Target, large ribosomal subunit protein eL38 from the TACK group: MPVELKSFDEFVKVVERAVECRVKRGKDVVKIKARTKRYLYTLKVPPEKEAEVLEQVKAKCKNLVEL

Starting design, a 78-residue minibinder: GGGPLAPLTDAQKRAIDALERRVYRELRDLPRDEVLREVTRRALAFARRNYPNADPDEAFWYIVDRADDDVDELKARQ

This is the structural model for those sequences.
């Protein structure tokens, strides 16, 4: 099931237990996706904050795939 | 064809895409999260019913991840 999270702190907690994460870069927004067994969580990030956010996701996610 | 847990074929992906487009048109006036939830529910049920040998993890990513992006694109055009 798809879920959008708006809180970075809440999303990071999901990332720690996610089985896979993906990064999808759009023109005006970057989506970071964290999959658990039954859910796909998405955090929308402005492009100017991508590097900061992605650094933390890379440190915590077991399997990160960039698209 | 192959055995259990085969990748989605291009024909299967096209059928899923067509279903999702019909659901988007039907539900386009609903809030984003409701459209996303319903299109995902219908597409996952469709794939489970019609493609029982398809890899459920691949089907989940193909359906749910793409639907998240597709709903945003649809709403942006409105």
């Amino acid at each position: 099931m798809p879920v959008e999270l708006k809180s970075f702190d809440e999303f990071v907690k999901v990332v720690e237990r996610a089985v896979e994460c993906r990064v999808k870069r759009g023109k005006d927004v970057v989506k970071i996706k964290a999959r658990t067994k039954r859910y796909l969580y998405t955090l929308k990030v402005p492009p100017e904050k991508e590097a900061e956010v992605l650094e933390q996701v890379k440190a915590k996610c077991k399997n990160l795939v960039e698209l | 064809g192959g055995g259990p847990l085969a990748p989605l074929t291009d024909a299967q992906k096209r059928a899923i895409d067509a279903l999702e487009r019909r659901v988007y048109r039907e539900l386009r006036d609903l809030p984003r999260d409701e459209v996303l939830r319903e299109v995902t529910r219908r597409a996952l049920a469709f794939a489970r019913r019609n493609y029982p040998n398809a890899d459920p993890d691949e089907a989940f990513w193909y359906i749910v991840d793409r639907a998240d992006d597709d709903v945003d694109e649809l709403k942006a055009r409105q």

The site lies mostly on the target's strands, where Pro2, Tyr39 and Leu40 offer nonpolar surface beside positively charged Arg22, Lys24, Lys31, Lys33, Arg35 and Lys44. The binder faces it with helices 2 and 3. Every statement about binding comes from a prediction, and the structures too are computed rather than measured. Each variant is made from, and compared with, the template: the best design so far.

## Variant 1

Binder Glu20, in helix 1, has no steady target contact. What does changing glutamate 20 to glutamine do?

Result: Predicted affinity is about the same. Gln20 also stays clear of the target, so this charge seems to matter little.

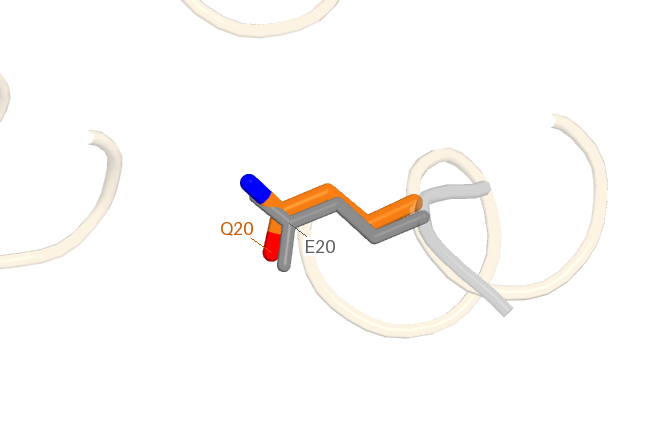
Glutamate 20 to glutamine, with the old side chain gray and the new orange; target residues, blue in close-ups, are too distant to appear. Dashes in these pictures mark polar contacts in a single prediction; the discussion ignores those that don't recur across predictions.

## Variant 2

In binder helix 2, Leu36 rests on target Pro2 and Arg37 grazes Met1; in helix 3, Asp72 pairs with target Lys31 and Lys44. What follows from leucine 36 to valine, arginine 37 to glycine and aspartate 72 to glutamate?

Result: Predicted affinity is lower. Glu72 keeps both salt bridges, but Val36 loses Pro2, and binder Arg32 loses its bridge to target Glu4. Valine's shorter reach and glycine's tendency to loosen helices may both contribute.

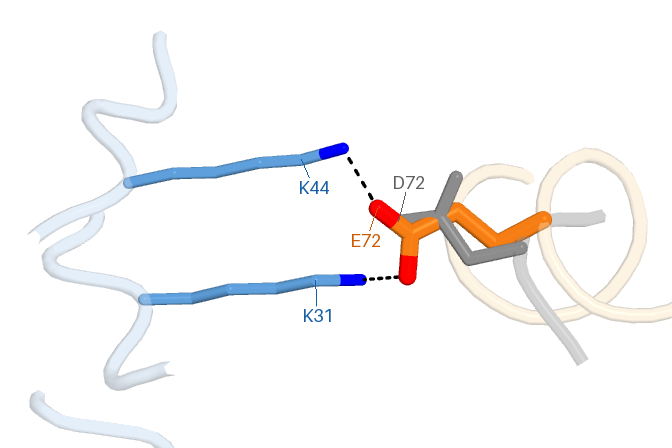
Aspartate 72 to glutamate, beside target Lys31 and Lys44.

## Variant 3

Binder Phe60, in helix 3, lies against target Arg35, Arg38, Tyr39 and Leu40. How does phenylalanine 60 to isoleucine fare?

Result: The substitution is expected to reduce affinity. Ile60 makes no lasting contact, suggesting that a short, branched side chain cannot span the surface the ring covers.

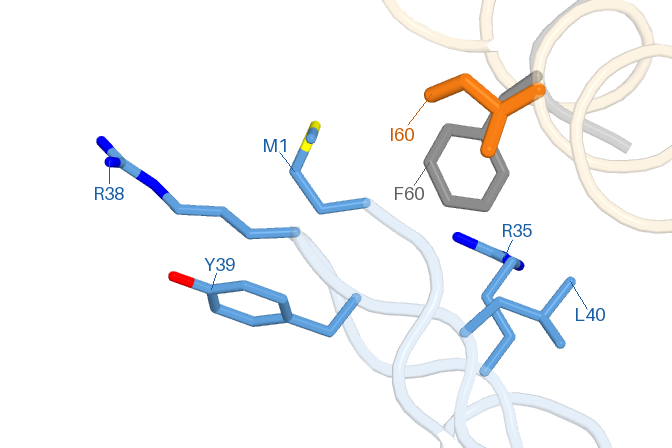
Phenylalanine 60 to isoleucine, with target Arg35, Arg38, Tyr39 and Leu40.

## Variant 4

On either side of Phe60, binder Asp57 pairs with target Arg35, and Asp65 with Lys24 and Lys33. What about aspartate 57 to glutamate, phenylalanine 60 to methionine and aspartate 65 to asparagine?

Result: Together they lower predicted affinity. Glu57 keeps its salt bridge, but Met60 merely brushes target Lys37, and Asn65 has only a hydrogen bond to Lys33. Lost ring packing and lost charge are both plausible causes.

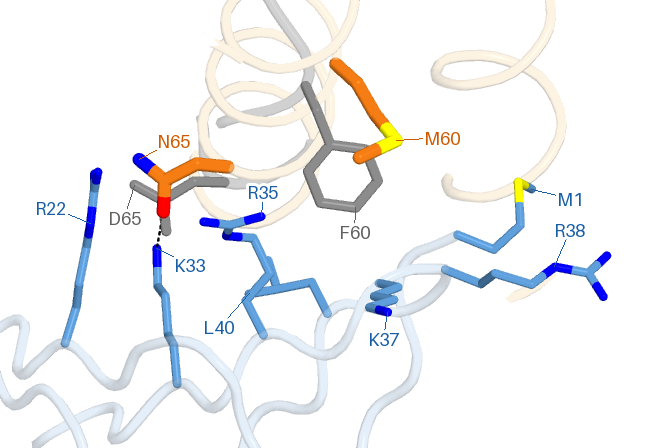
Aspartate 65 to asparagine and phenylalanine 60 to methionine, with target Lys33, Arg35 and Lys37.

## Variant 5

Binder Trp61, in helix 3, covers target Glu20, Arg22, Arg35 and Leu40. What is the effect of tryptophan 61 to histidine?

Result: Predicted affinity is much lower, and the binder cannot be placed reliably. The small, polar ring probably cannot replace tryptophan's broad face against the arginines and leucine.

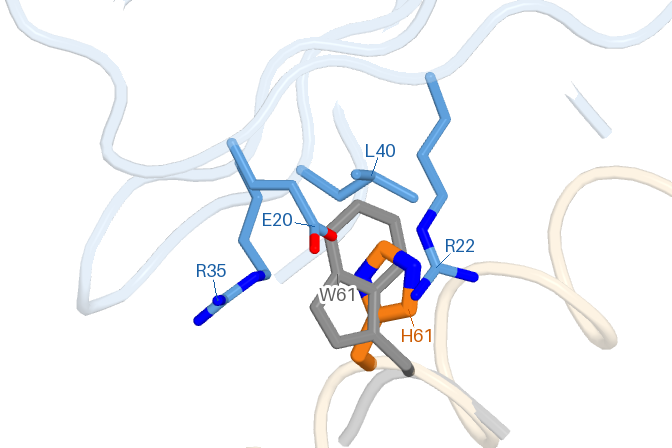
Tryptophan 61 to histidine, with target Glu20, Arg22, Arg35 and Leu40.

## Variant 6

Binder Arg32, in helix 2, pairs with target Glu4, while binder Asp68 and Asp72 together engage Lys31, Lys33 and Lys44. How do arginine 32 to tyrosine, aspartate 68 to glutamate and aspartate 72 to histidine perform?

Result: They are expected to reduce affinity. Tyr32 and His72 lose steady contact, and Glu68 bridges only to target Lys33. The thinner network of charge pairs is the likely cause.

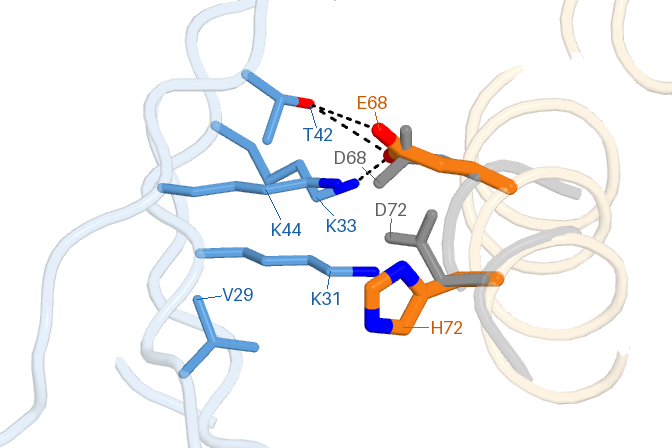
Aspartate 68 to glutamate and aspartate 72 to histidine, with target Lys31, Lys33 and Lys44.

## Variant 7

Binder Asp68, Asp69 and Asp72 form salt bridges from helix 3 to target Lys24, Lys31, Lys33 and Lys44. What comes of aspartate 68 to serine, aspartate 69 to tryptophan and aspartate 72 to lysine?

Result: Predicted affinity is far lower, with no dependable binding pose. Removing three acids and adding a positive charge presumably undoes much of the attraction to these lysines.

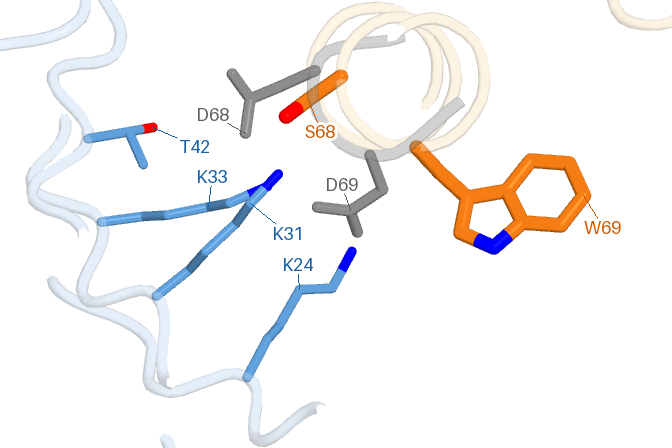
Aspartate 69 to tryptophan and aspartate 68 to serine, overlaid on the template's pose near target Lys24, Lys31 and Lys33.

## Variant 8

Binder Trp61 lies across target Glu20, Arg22, Arg35 and Leu40. What happens with tryptophan 61 to phenylalanine?

Result: Predicted affinity is lower. Phe61 touches the same residues, though binder Arg32 loses target Glu4. The penalty is milder than with histidine, suggesting that both ring size and nonpolar character count.

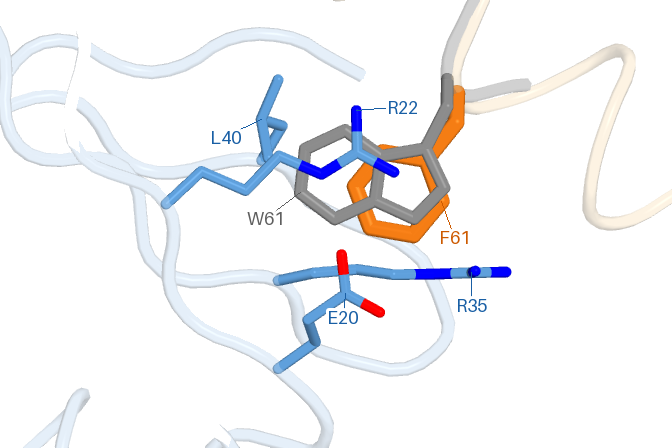
Tryptophan 61 to phenylalanine, with target Glu20, Arg22, Arg35 and Leu40.

## Variant 9

Binder Asp57 and Phe60 both meet target Arg35, and Asp72 pairs with Lys31 and Lys44. What about aspartate 57 to proline, phenylalanine 60 to proline and aspartate 72 to isoleucine?

Result: This set is expected to reduce affinity greatly, and no reliable complex emerges. The prolines may distort helix 3, on top of the loss of a ring and two acids.

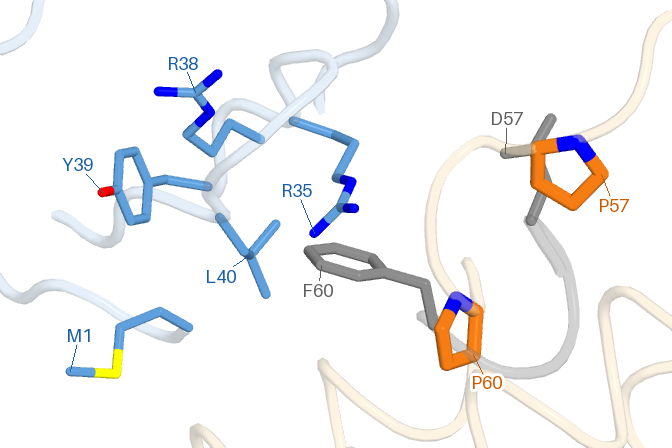
Phenylalanine 60 to proline and aspartate 57 to proline, with target Arg35, Tyr39 and Leu40.

## Variant 10

Binder Leu36 touches target Pro2, Phe60 covers the Leu40 patch, and Asp69 bridges to Lys24, Lys31 and Lys33. How do leucine 36 to tyrosine, phenylalanine 60 to tyrosine and aspartate 69 to proline fare?

Result: Predicted affinity is much lower, and the pose is too uncertain to read. Proline replacing an acid within helix 3 is a reasonable suspect, but either tyrosine could contribute.

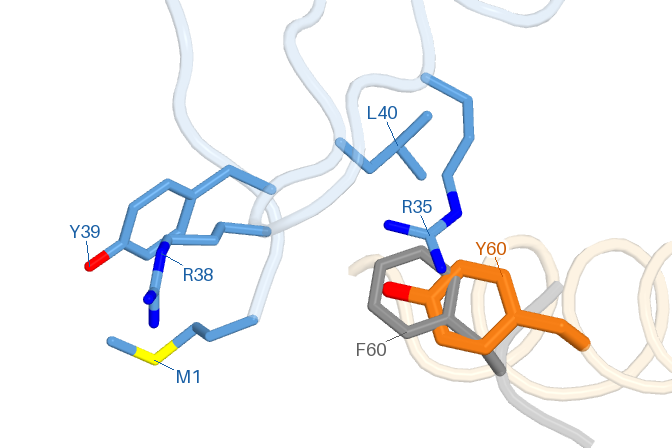
Phenylalanine 60 to tyrosine, with target Arg35, Tyr39 and Leu40.

## Variant 11

Binder Val64, in helix 3, sits on target Pro2 and Leu40; binder Glu26 and Arg66 lack steady target contacts. What follows from glutamate 26 to aspartate, valine 64 to leucine and arginine 66 to glutamine?

Result: Predicted affinity hardly moves, so the template stays. Leu64 additionally reaches target Met1, perhaps offset by bonds that binder Asp65 and Asp69 lose with Lys33.

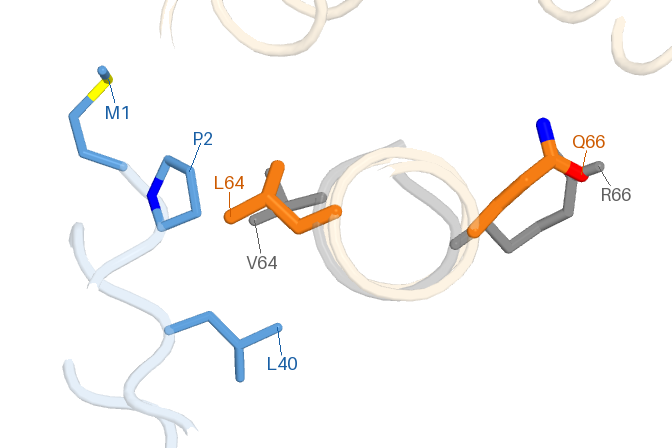
Valine 64 to leucine and arginine 66 to glutamine, with target Met1, Pro2 and Leu40.

## Variant 12

Binder Val64 contacts target Pro2 and Leu40. What does valine 64 to alanine do?

Result: It is expected to enhance affinity, and this variant becomes the template. Ala64 keeps both contacts, and binder Thr40 and Phe60 now reach target Met1, although some contacts with Arg38 and Lys33 disappear. Alanine suits helices better than valine and may let its neighbours settle differently. Simple crowding is a doubtful explanation, since leucine is tolerated in variant 11.

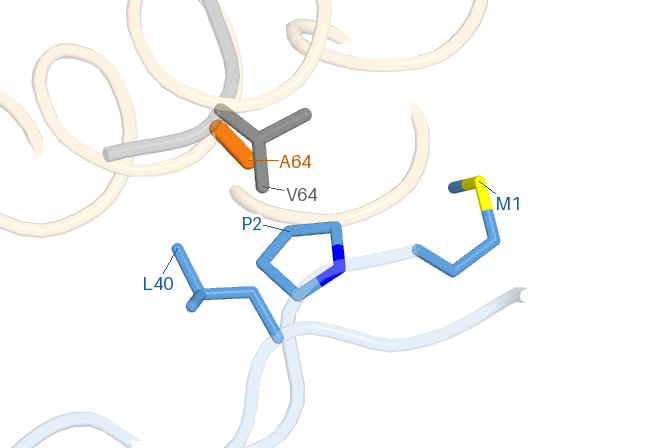
Valine 64 to alanine, with target Met1, Pro2 and Leu40.

## Variant 13

Binder Arg37 now touches target Met1; Phe60 meets Met1, Arg35, Tyr39 and Leu40; Asp69 pairs with Lys24 and Lys31. What about arginine 37 to lysine, phenylalanine 60 to tyrosine and aspartate 69 to glutamate?

Result: Predicted affinity is lower. Glu69 keeps both bridges, while binder Lys37 only skims the target. Tyr60 hydrogen-bonds to the target backbone but stops packing against Met1 and Tyr39. The new bonds may not repay the lost packing and the cost of burying a hydroxyl.

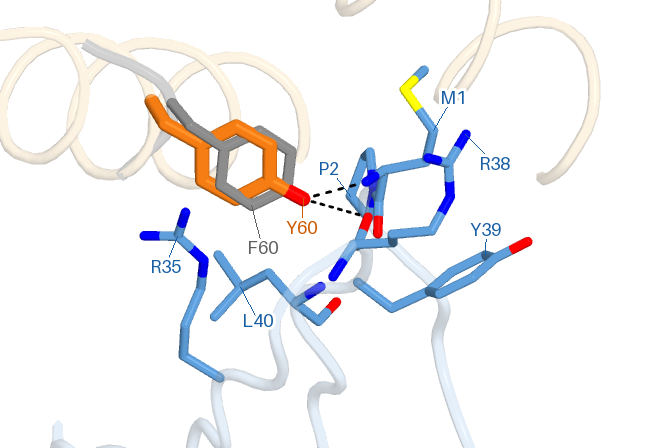
Phenylalanine 60 to tyrosine, with target Met1, Arg38, Tyr39 and Leu40.

## Variant 14

Binder Ala6 lies in a loop, without steady target contact. What is the effect of alanine 6 to proline?

Result: Affinity is expected to stay much the same, and the template is retained. Pro6 likewise makes no lasting contact.

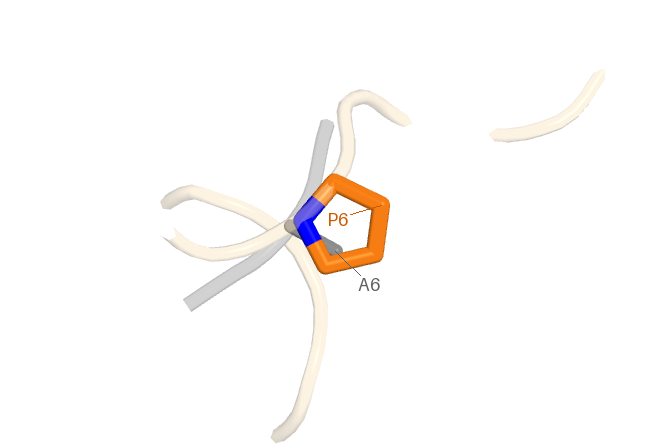
Alanine 6 to proline, with no target residue nearby.

## Variant 15

Binder loop residues Pro4 and Ala6, like its Glu20, lie off the interface. How do proline 4 to asparagine, alanine 6 to proline and glutamate 20 to glutamine fare together?

Result: Predicted affinity is higher, and all three enter the template. None contacts the target steadily, though binder Asp68 gains packing against target Thr42. The latter two are neutral when tried singly, but Asn4 is never tested alone, so it could be that substitution or the combination. The contacts offer no clear explanation.

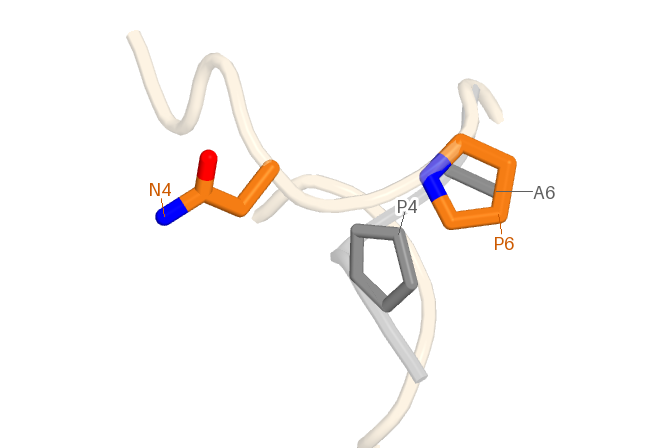
Proline 4 to asparagine and alanine 6 to proline, away from the target, with the old binder overlaid on the new pose.

## Variant 16

Binder Arg32 pairs with target Glu4, Phe60 covers the Leu40 patch, and Asp72 bridges to Lys31 and Lys44. What comes of arginine 32 to glutamate, phenylalanine 60 to tyrosine and aspartate 72 to serine?

Result: Predicted affinity is far lower, and no trustworthy pose remains. Repulsion between Glu32 and target Glu4, the lost lysine bridges and the added ring hydroxyl could all play a part.

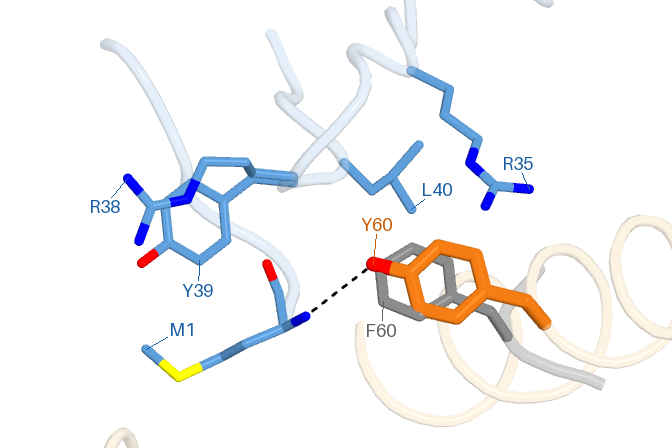
Phenylalanine 60 to tyrosine, with target Met1, Arg35 and Leu40.

## Variant 17

Binder Val39, in helix 2, has no lasting target contact. What happens with valine 39 to alanine?

Result: The substitution is expected to enhance affinity and joins the template. Ala39 also stays off the target, and binder Asp68 loses Thr42, so contacts do not explain the gain. Alanine might favor the binder's own helical fold.

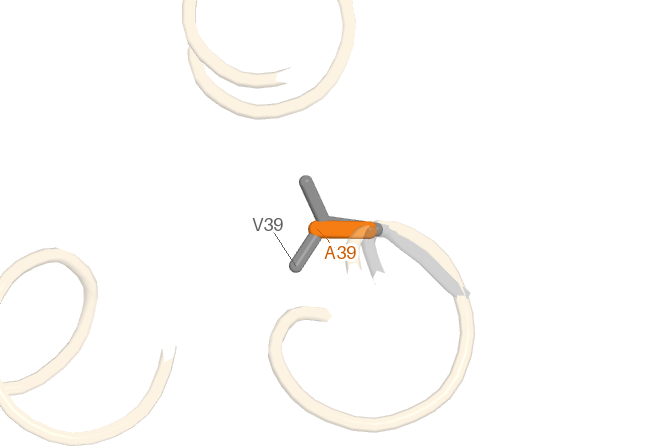
Valine 39 to alanine, with no target residue nearby.

## Variant 18

Binder Pro7 (loop), Ala43 (helix 2) and Asp70 (helix 3) make no steady target contacts. What about proline 7 to asparagine, alanine 43 to valine and aspartate 70 to tyrosine?

Result: They are expected to reduce affinity sharply. The new residues remain off the interface, yet contacts shift: binder Leu36 loses target Pro2, binder Ala67 gains it, and Trp61 loses target Lys33. Altered packing between the binder's helices is one possible cause.

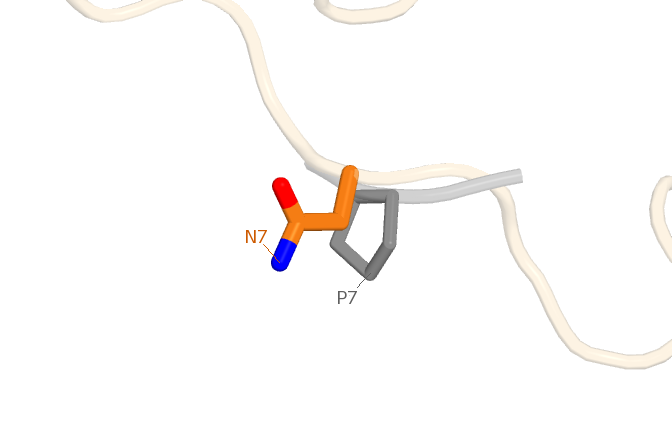
Proline 7 to asparagine, with no target residue nearby.

## What this target wants

The best design is variant 17, with predicted affinity far higher than at the start. It carries Asn4, Pro6, Gln20, Ala39 and Ala64.

Final sequence: GGGNLPPLTDAQKRAIDALQRRVYRELRDLPRDEVLREATRRALAFARRNYPNADPDEAFWYIADRADDDVDELKARQ

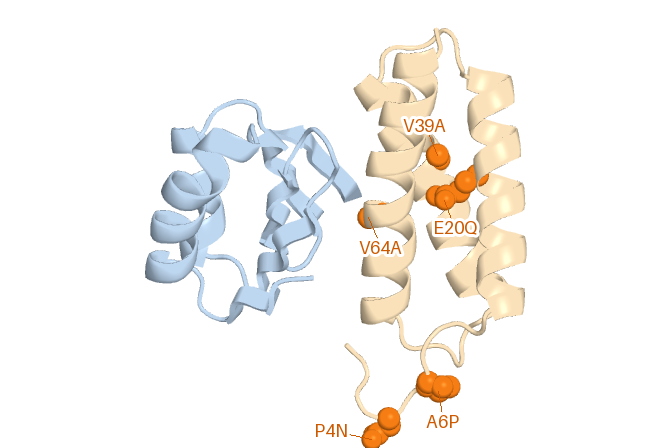
The final complex, with the target pale blue, the binder pale orange and side chains changed from the start as orange spheres.

The predictions favor an aromatic pair on binder helix 3: phenylalanine at 60 against target Met1, Arg35, Tyr39 and Leu40, and tryptophan at 61 across Arg22, Arg35 and Leu40. They also favor keeping binder aspartates at 57, facing target Arg35, and at 65, 68, 69 and 72, facing the lysines, although these acids are only ever changed in combinations.

From helix 2, Leu36, Arg37 and Thr40 cover target Met1 and Pro2, while Arg32 pairs with Glu4. Alanine is preferred to valine at binder positions 64 and 39.

Lower predicted affinity accompanies smaller side chains at 60 or 61, and combinations that put tyrosine at 60, remove interface acids or introduce proline into helix 3. Positions off the interface also need care, since changing them can move predicted affinity in either direction.